Editing a minibinder against a YceI family protein

The target is a YceI family protein from an Acidimicrobiaceae bacterium.

Target sequence: MSIKSAKWTARPGVWQSLGTAEDLKIVATTPMFHHLIATARISSAEVRVDEQGVPTFARVEIAANSLIGATANLTARIASQPILDSAKFPLIVFESNSFQPLVEGFKVSGVLQIKDRSIKKDLSIRKLTWSGIEALIIKGHVDLMAAEVGIGLIKRRFLANTLRIEFTTTLEFLANQSSHDSRHKLN

Starting binder: NSSSALSSKNPPAFFVGIAMGISTIVSRLRKKGKDSEEDLKAAIEAFLVKVGDGEDPLDAAEKWEKEN

Modelled complex:
């Protein structure tokens, strides 16, 4: 157990993604099984941390055309007009409204924008790990259930049907660079 | 004959429908004792091929369940 991570704090300021690819997985989740449905690329992630070391804002952008399914046909179907329509809606965006502390992280309430829909969702940040003094590794997930999307469960006998969107992203502290930014303006 | 492809009409329902299909396959094969990692992957991949070929995830899962 880690006593120093009990409060989940980070250096005050802006943390943003390093721009690495393949940070997001869409999985089918049962109590004892995970299966990958698709991967996606986080094109931008930002977390703002207040002076108490507590996150207060998060925004994650996902390139809709970066979703890769198990087959080329599934990948093409995902991008198609009935599903994501990625040519018309190039970004899937989560933006936070509030952060609720948990034992191991935060429950982040916000809005998920996907295609032409806005959906209120809670993002769980389940684990936060340091990597050196300038990097913050964030792991999290969001779950969608059949009832939330209007699919009846009685006739299907499903007990725990969860779509999970999992991510791991590395955030870099955006250091103030004004100390080494030379401005040659005469004023 | 249209099964009313609700899962194909919006992005959250489409992906949830796929997850429900996978869960159906896993649950059924485990009850039959046919749940090696290889057997589960093969069944799920065949299901995902059908979805990629245009089948509604919920319809494909229902058909699979009736046949298995």
């Amino acid at each position: 157990m880690s006593i120093k991570s009990a409060k989940w704090t980070a250096r005050p300021g802006v943390w943003q993604s390093l721009g690495t690819a393949e940070d997001l997985k869409i999985v089918a989740t049962t109590p004892m099984f995970h299966h990958l449905i698709a991967t996606a690329r986080i094109s931008s992630a930002e977390v703002r941390v207040d002076e108490q070391g507590v996150p207060t804002f998060a925004r994650v952008e996902i390139a809709a055309n970066s979703l890769i399914g198990a087959t080329a046909n599934l990948t093409a179907r995902i991008a198609s007009q009935p599903i994501l329509d990625s040519a018309k809606f190039p970004l899937i965006v989560f933006e936070s409204n509030s952060f609720q502390p948990l034992v191991e992280g935060f429950k982040v309430s916000g809005v998920l924008q996907i295609k032409d829909r806005s959906i209120k969702k809670d993002l769980s940040i389940r684990k936060l790990t340091w990597s050196g003094i300038e990097a913050l590794i964030i792991k999290g997930h969001v779950d969608l259930m059949a009832a939330e999307v209007g699919i009846g469960l009685i006739k299907r006998r499903f007990l725990a049907n969860t779509l999970r969107i999992e991510f791991t992203t590395t955030l870099e502290f955006l250091a103030n660079q004004s100390s080494h930014d030379s401005r040659h303006k005469l004023n | 004959n249209s099964s009313s492809a609700l899962s194909s009409k919006n992005p959250p329902a489409f992906f949830v429908g796929i997850a429900m299909g996978i869960s159906t396959i896993v649950s059924r094969l485990r009850k039959k004792g046919k749940d090696s990692e290889e057997d589960l992957k093969a069944a799920i991949e065949a299901f995902l091929v059908k979805v990629g070929d245009g089948e509604d995830p919920l319809d494909a899962a229902e058909k699979w369940e009736k046949e298995n």

All structures and outcomes here are computed predictions, and no binding has been measured.

1. What does Met20Trp/Arg30Val do to the starting binder, the first incumbent? Result: Predicted binding is essentially unchanged, and neither edit is kept. In helix 2, Met20 lies against the target's Ala146, Ile151 and Phe158; tryptophan keeps Ile151 and trades the others for Lys155, Arg157 and Leu159. Val30 still touches target Met32 but cannot make arginine's hydrogen bond to its backbone.

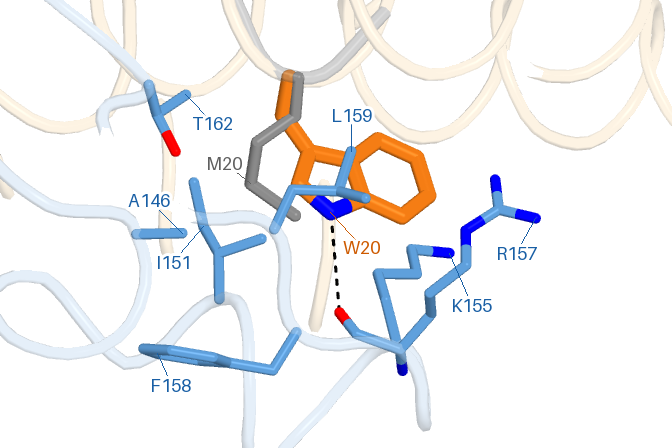
Met20Trp near target Ala146, Ile151, Arg157 and Phe158, with the old side chain gray, the new one orange and target residues blue. Here and below, any dashes link polar atoms that lie close in one sampled model; the text goes by what most predictions agree on, which may be fewer bonds.

2. How does Pro11Asp/Met20Gln, in helix 2, fare? Result: The pair is expected to hurt and is dropped. Pro11 rests against target Leu84, Ile114 and Lys115, whereas aspartate meets Ile83 and Lys115. Gln20 only grazes the target. A charge in a largely nonpolar site and the loss of methionine's hydrophobic contacts are both plausible costs.

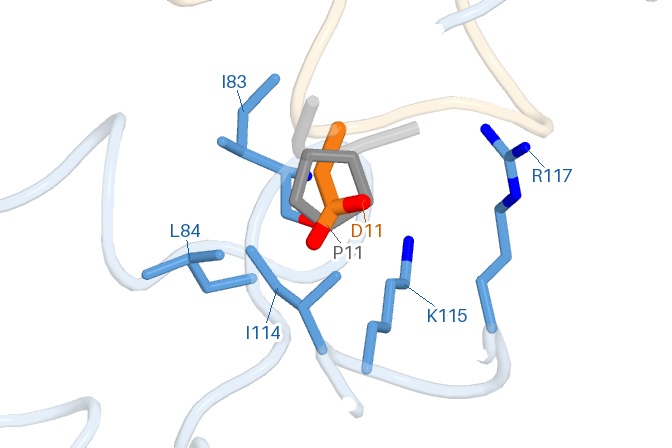
Pro11Asp among target Ile83, Leu84, Ile114 and Lys115.

3. What follows from Ala19Arg/Ile44Ser? Result: The edits are predicted to be neutral, so the incumbent stays. Arg19, in helix 2, retains alanine's contacts with target Ala28, Thr162 and Leu163 and adds hydrogen bonds to the backbone of Thr29 and Thr162. In helix 3, Ser44 keeps target His35 but loses Phe33. Gains and losses may cancel.

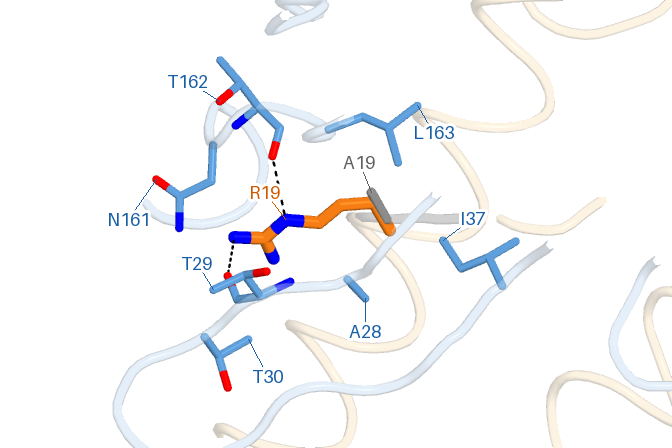
Ala19Arg beside target Ala28, Thr29, Thr162 and Leu163.

4. How does Ile22Val/Thr24Val, in helix 2, compare? Result: It comes out about level in the prediction and is set aside. The shorter Val22 still reaches target Ala28 but no longer Phe33, and Val24 gives up threonine's contact with target Phe158. Binder Ser23 gains a hydrogen bond to target Asn161. The lost contacts appear either minor or compensated.

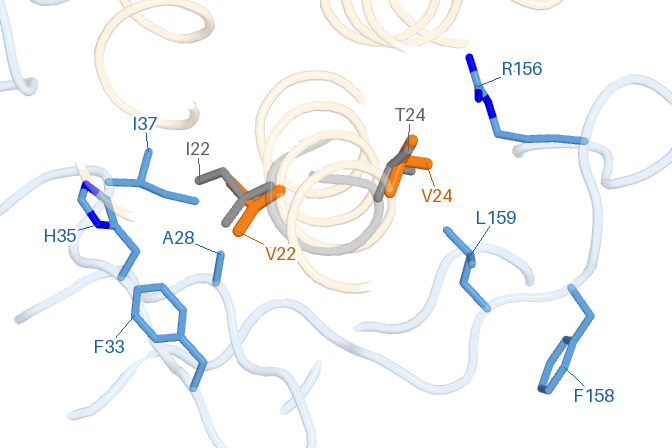
Ile22Val/Thr24Val with target Ala28, Phe33 and Phe158.

5. What is the effect of Ile22Tyr/Leu48Met? Result: Predicted affinity falls, and the incumbent stands. Tyr22 keeps target Ala28 but lies against His35 and Ile37 in place of Phe33. Met48, in helix 3, meets target Ala70 as leucine does. The bulky ring may fit poorly against these target strands, though the two edits are not separated.

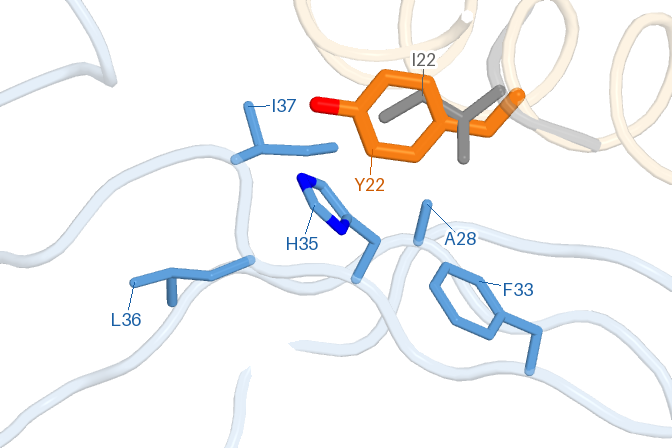
Ile22Tyr beside target Ala28, Phe33, His35 and Ile37.

6. What happens with Pro11Ser/Ala13Ser, at the start of helix 2? Result: Predicted binding is about the same, and the edits are not adopted. Ser11 loses target Leu84 and Lys115, keeps Ile114 and hydrogen-bonds to the backbone of Ile83. Ser13 preserves alanine's contact with target Val149. A small, uncharged side chain seems able to stand in for proline.

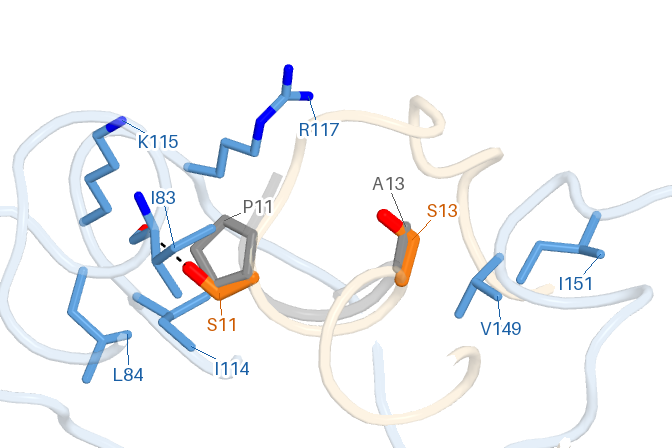
Pro11Ser/Ala13Ser with target Ile83, Ile114 and Val149.

7. Where does Ile44Phe/Glu62Asp leave the design? Result: It comes out behind in the prediction and is discarded. Phe44 touches the same target residues as isoleucine, Phe33 and His35, while position 62, in helix 4, has no lasting target contact in either form. The contacts do not explain the decline, although crowding by the larger ring is possible.

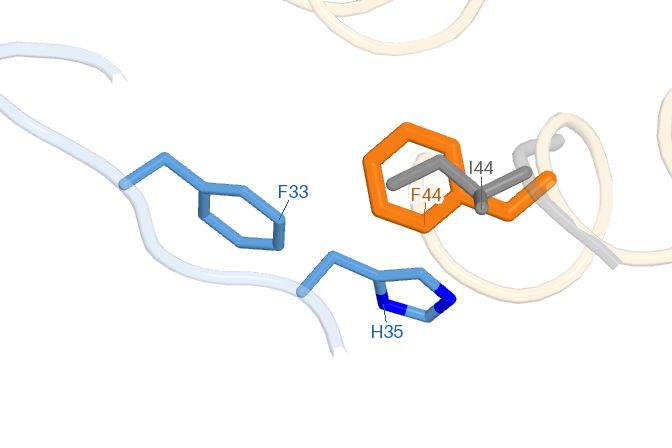
Ile44Phe next to target Phe33 and His35.

8. What does Asn10Asp/Thr24Val change? Result: Predicted affinity holds roughly steady, and the incumbent remains. In the loop before helix 2, Asp10 turns asparagine's contact with target Arg117 into a salt bridge. Val24 again loses target Phe158. The charge pair brings no evident net gain, perhaps because both groups must shed water to meet.

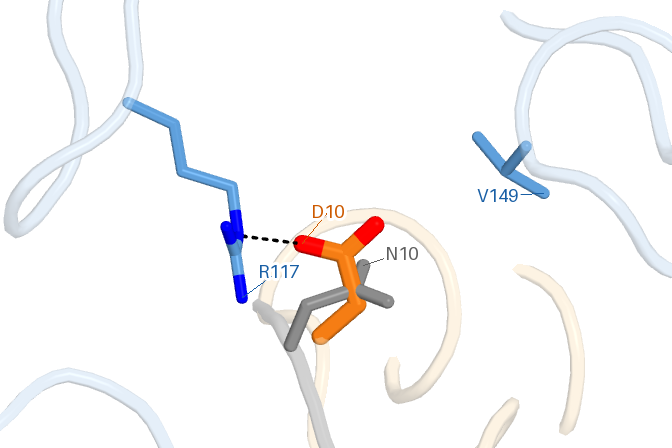
Asn10Asp with target Arg117 and Val149.

9. How does the design respond to Met20Arg/Asp56Asn? Result: The pair is predicted to be neutral and is left out. Arg20 exchanges methionine's hydrophobic partners for target Asn161, and binder Asn10 loses target Arg117. Loop position 56 only skims target Arg77, before and after. Methionine's particular contacts therefore look dispensable.

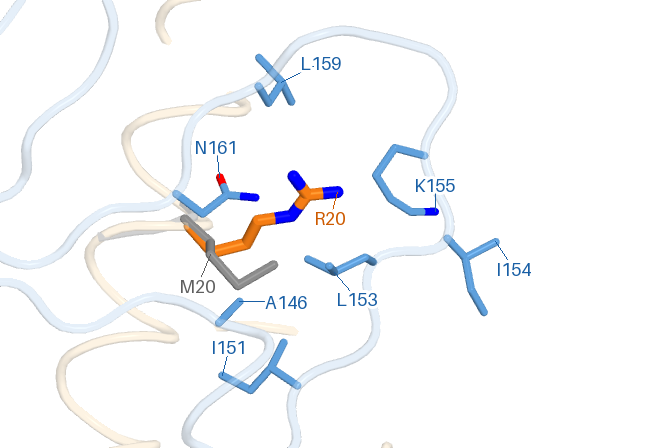
Met20Arg near target Ala146, Ile151 and Asn161.

10. What comes of Lys9Val/Asp56Tyr? Result: The edits are expected neither to help nor to hurt, so the starting binder is still the incumbent. Lys9, in helix 1, has no consistent partner, and valine merely brushes target Pro82 and Arg117. Tyr56 stays at the fringe of target Arg77. Nonpolar surface presumably adds little unless it is buried.

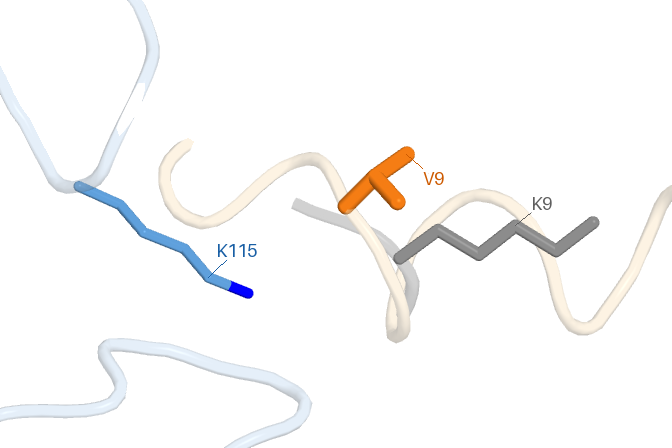
Lys9Val with target Lys115.

11. What does Ile44Ala/Asp59Glu do? Result: Predicted binding is improved, and this design becomes the incumbent. Despite its size, Ala44 still touches target Phe33 and His35. Position 59, in helix 4, has no stable target contact either way. Elsewhere, binder Ser23 hydrogen-bonds to target Asn161, and binder Arg30 to the backbone of target Pro31. Less bulk may let helix 3 settle more comfortably, but a contribution from Glu59 cannot be excluded.

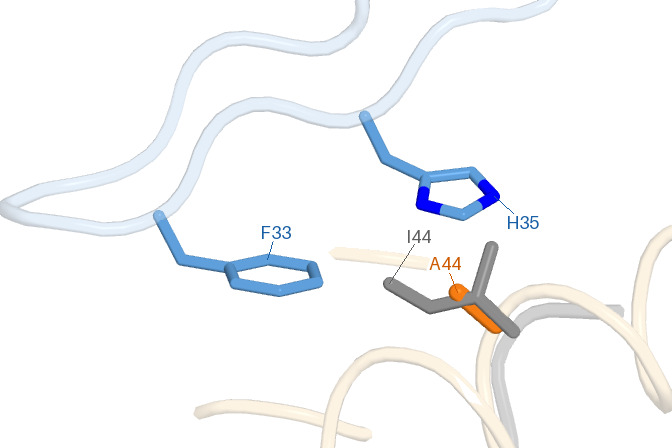
Ile44Ala next to target Phe33 and His35.

12. How does Ser23Ala/Asp39Thr compare with the new incumbent? Result: The two are about even in the prediction, and the edits are dropped. Ala23, in helix 2, lacks the hydroxyl that bonds to target Asn161, while position 39, in helix 3, stays out of contact. Binder Lys41 and Glu45 pick up target Phe33 and His35, respectively. The serine's bond seems inessential, consistent with its presence in the unfavorable steps 2 and 5.

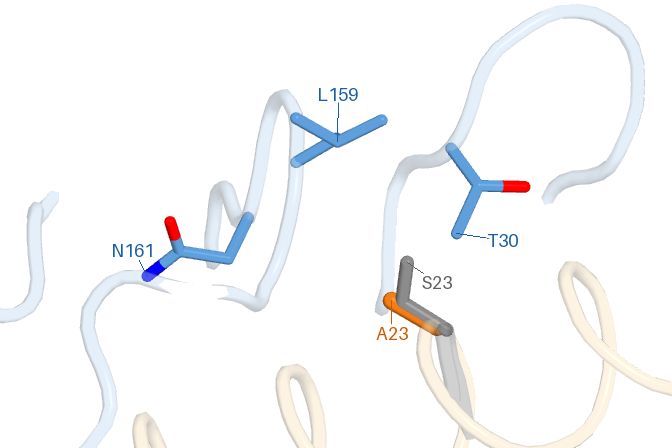
Ser23Ala near target Thr30, Leu159 and Asn161.

13. What is the outcome of Phe15Trp/Glu45Asp? Result: The pair is predicted to be deleterious and is rejected. Phe15, in helix 2, occupies a hydrophobic pocket formed by target Ile26, Leu67, Ile78 and Leu163. Tryptophan also reaches Ile37 and Ala38, and binder Asp45, in helix 3, gains a hydrogen bond to target His35. However, binder Pro11, Phe14 and Ala44 lose target Lys115, Leu74 and Phe33, respectively. The larger ring may be nudging the rest of the interface out of place.

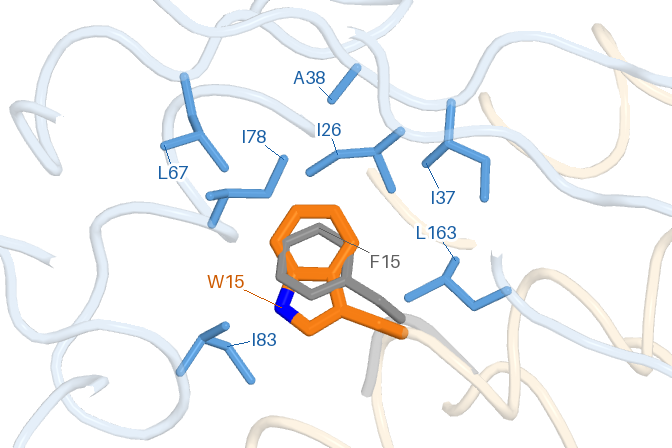
Phe15Trp among target Ile26, Ile37, Leu67, Ile78 and Leu163.

14. What happens with Ser3Leu/Ser7Val, in helix 1? Result: Predicted affinity rises, and both edits join the incumbent. Neither serine has a lasting target contact, whereas Leu3 lies against target Ile151 and Val7 against target Ile83. Binder Leu6 now meets target Gly150 and Ile151, and the backbone of binder Ser8 hydrogen-bonds to target Arg117. Together, the edits appear to give helix 1 a hydrophobic face that extends the interface.

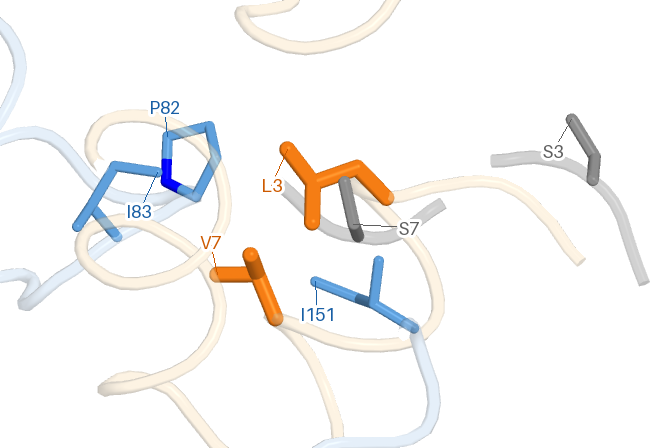
Ser3Leu/Ser7Val with target Pro82, Ile83 and Ile151, the old binder superimposed on the new pose.

15. How does Ala44Thr/Asp53His, in helix 3, fare? Result: Predicted binding is effectively unchanged, and the incumbent stays. Thr44 keeps target Phe33 and His35, and His53, like aspartate, hydrogen-bonds to target Asn73. Binder Glu45 and Leu48 slip away from target His35 and Ala70 without evident cost. Position 44 apparently has room for a modest side chain.

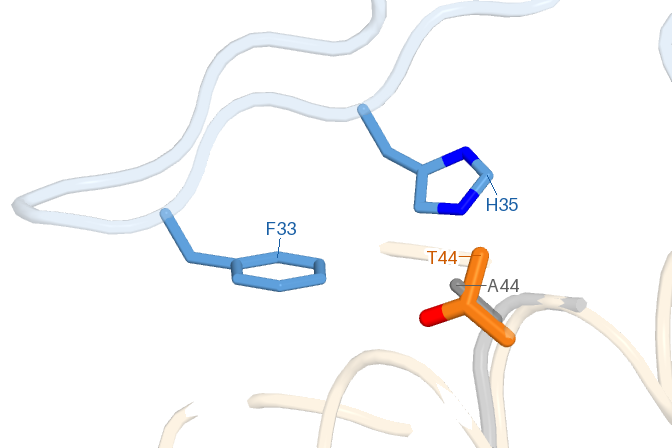
Ala44Thr next to target Phe33 and His35.

16. What follows from Pro11Phe/Lys41Leu? Result: Predicted binding is sharply reduced, and neither edit is kept. Phe11 retains target Ile114 but trades Lys115 and Arg117 for Ile83 and Leu84. Leu41, in helix 3, firms up a marginal contact with target Phe33. Despite new contacts at binder Leu3 and Asn10, binder Leu6, Val7 and Ser8 lose their links to target Ile151, Ile83 and Arg117. The ring at position 11 plausibly displaces helix 1.

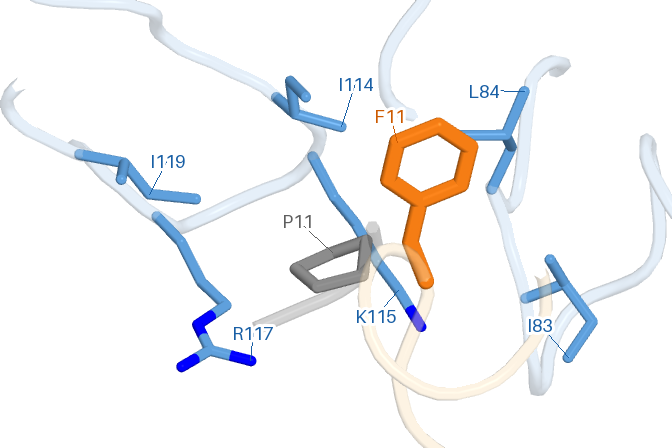
Pro11Phe among target Ile83, Leu84, Ile114, Lys115 and Arg117.

17. What is the effect of Ala19Val/Met20Pro? Result: The edits are predicted to be neutral and are not carried forward. Val19 adds target Asn161 and Thr162 to alanine's partners, Ala28 and Leu163. Pro20 keeps target Phe158 and gains Asn161 but loses Ala146 and Ile151. Proline usually strains a helix, so this tolerance should not be assumed elsewhere.

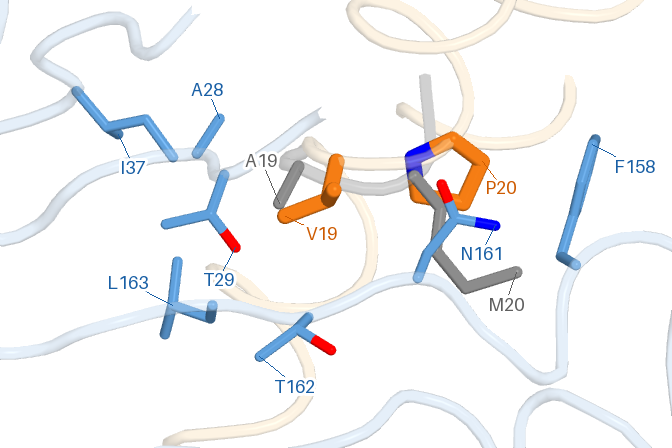
Ala19Val/Met20Pro with target Ala28, Phe158, Asn161, Thr162 and Leu163.

18. Where does Gly17Ala/Glu65Lys leave the design? Result: Predicted affinity hardly moves, and the incumbent is retained. Position 17, in helix 2, only grazes target Ile151 with either residue. In helix 4, Lys65 loses glutamate's faint contact with target Arg157, and binder Glu62 loses its salt bridge to target Lys155. Binder Leu3 also parts from target Ile151. These contacts seem to matter little here.

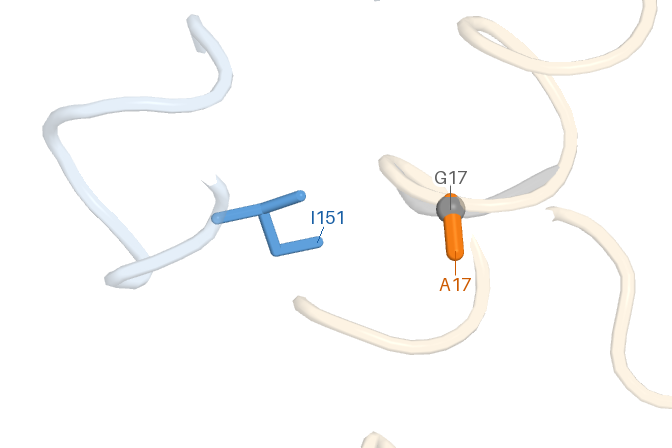
Gly17Ala beside target Ile151.

The best design overall is the incumbent from step 14, which carries Ser3Leu/Ser7Val/Ile44Ala/Asp59Glu. It comes out ahead of the starting binder in the prediction, and its interface is modelled with confidence.

Final binder: NSLSALVSKNPPAFFVGIAMGISTIVSRLRKKGKDSEEDLKAAAEAFLVKVGDGEDPLEAAEKWEKEN

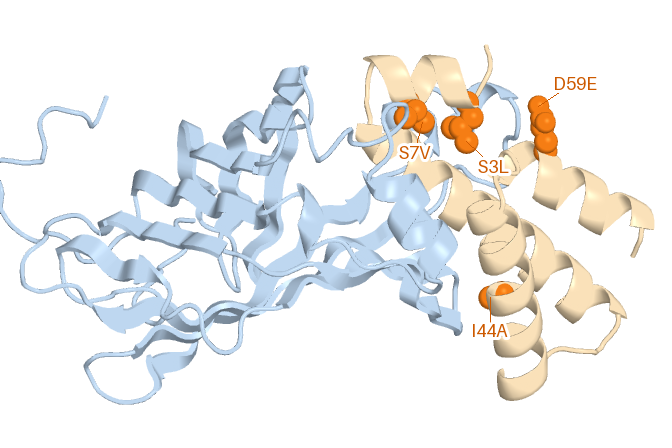
The whole final complex, with the target pale blue, the binder pale orange and the side chains that differ from the start as orange spheres.

The predictions favor a mostly hydrophobic interface centered on binder helix 2. Phe14 lies against target Leu74, Arg77 and Ile83; Phe15 fills the pocket of target Ile26, Leu67, Ile78 and Leu163; and Val16 meets the patch around target Val149 and Ile151. Binder Phe14 and Val16 are never edited, so their importance is inferred from contacts alone. Aliphatic side chains at binder positions 3 and 7, tested together, are expected to help by bringing helix 1 onto target Ile151 and Ile83. A small residue such as alanine or threonine appears to suit binder position 44, facing target Phe33 and His35, and position 11 seems to need a compact, uncharged one such as proline or serine.

The predictions disfavor designs with added aromatic bulk at binder positions 11, 15, 22 or 44, or with aspartate at 11, although each of these edits comes with a second one. Binder positions 19 and 20 are more forgiving, and an extra hydrogen bond or salt bridge brings no reliable gain. What the predictions favor is a wider nonpolar contact surface, without larger side chains at the sites that already fit closely.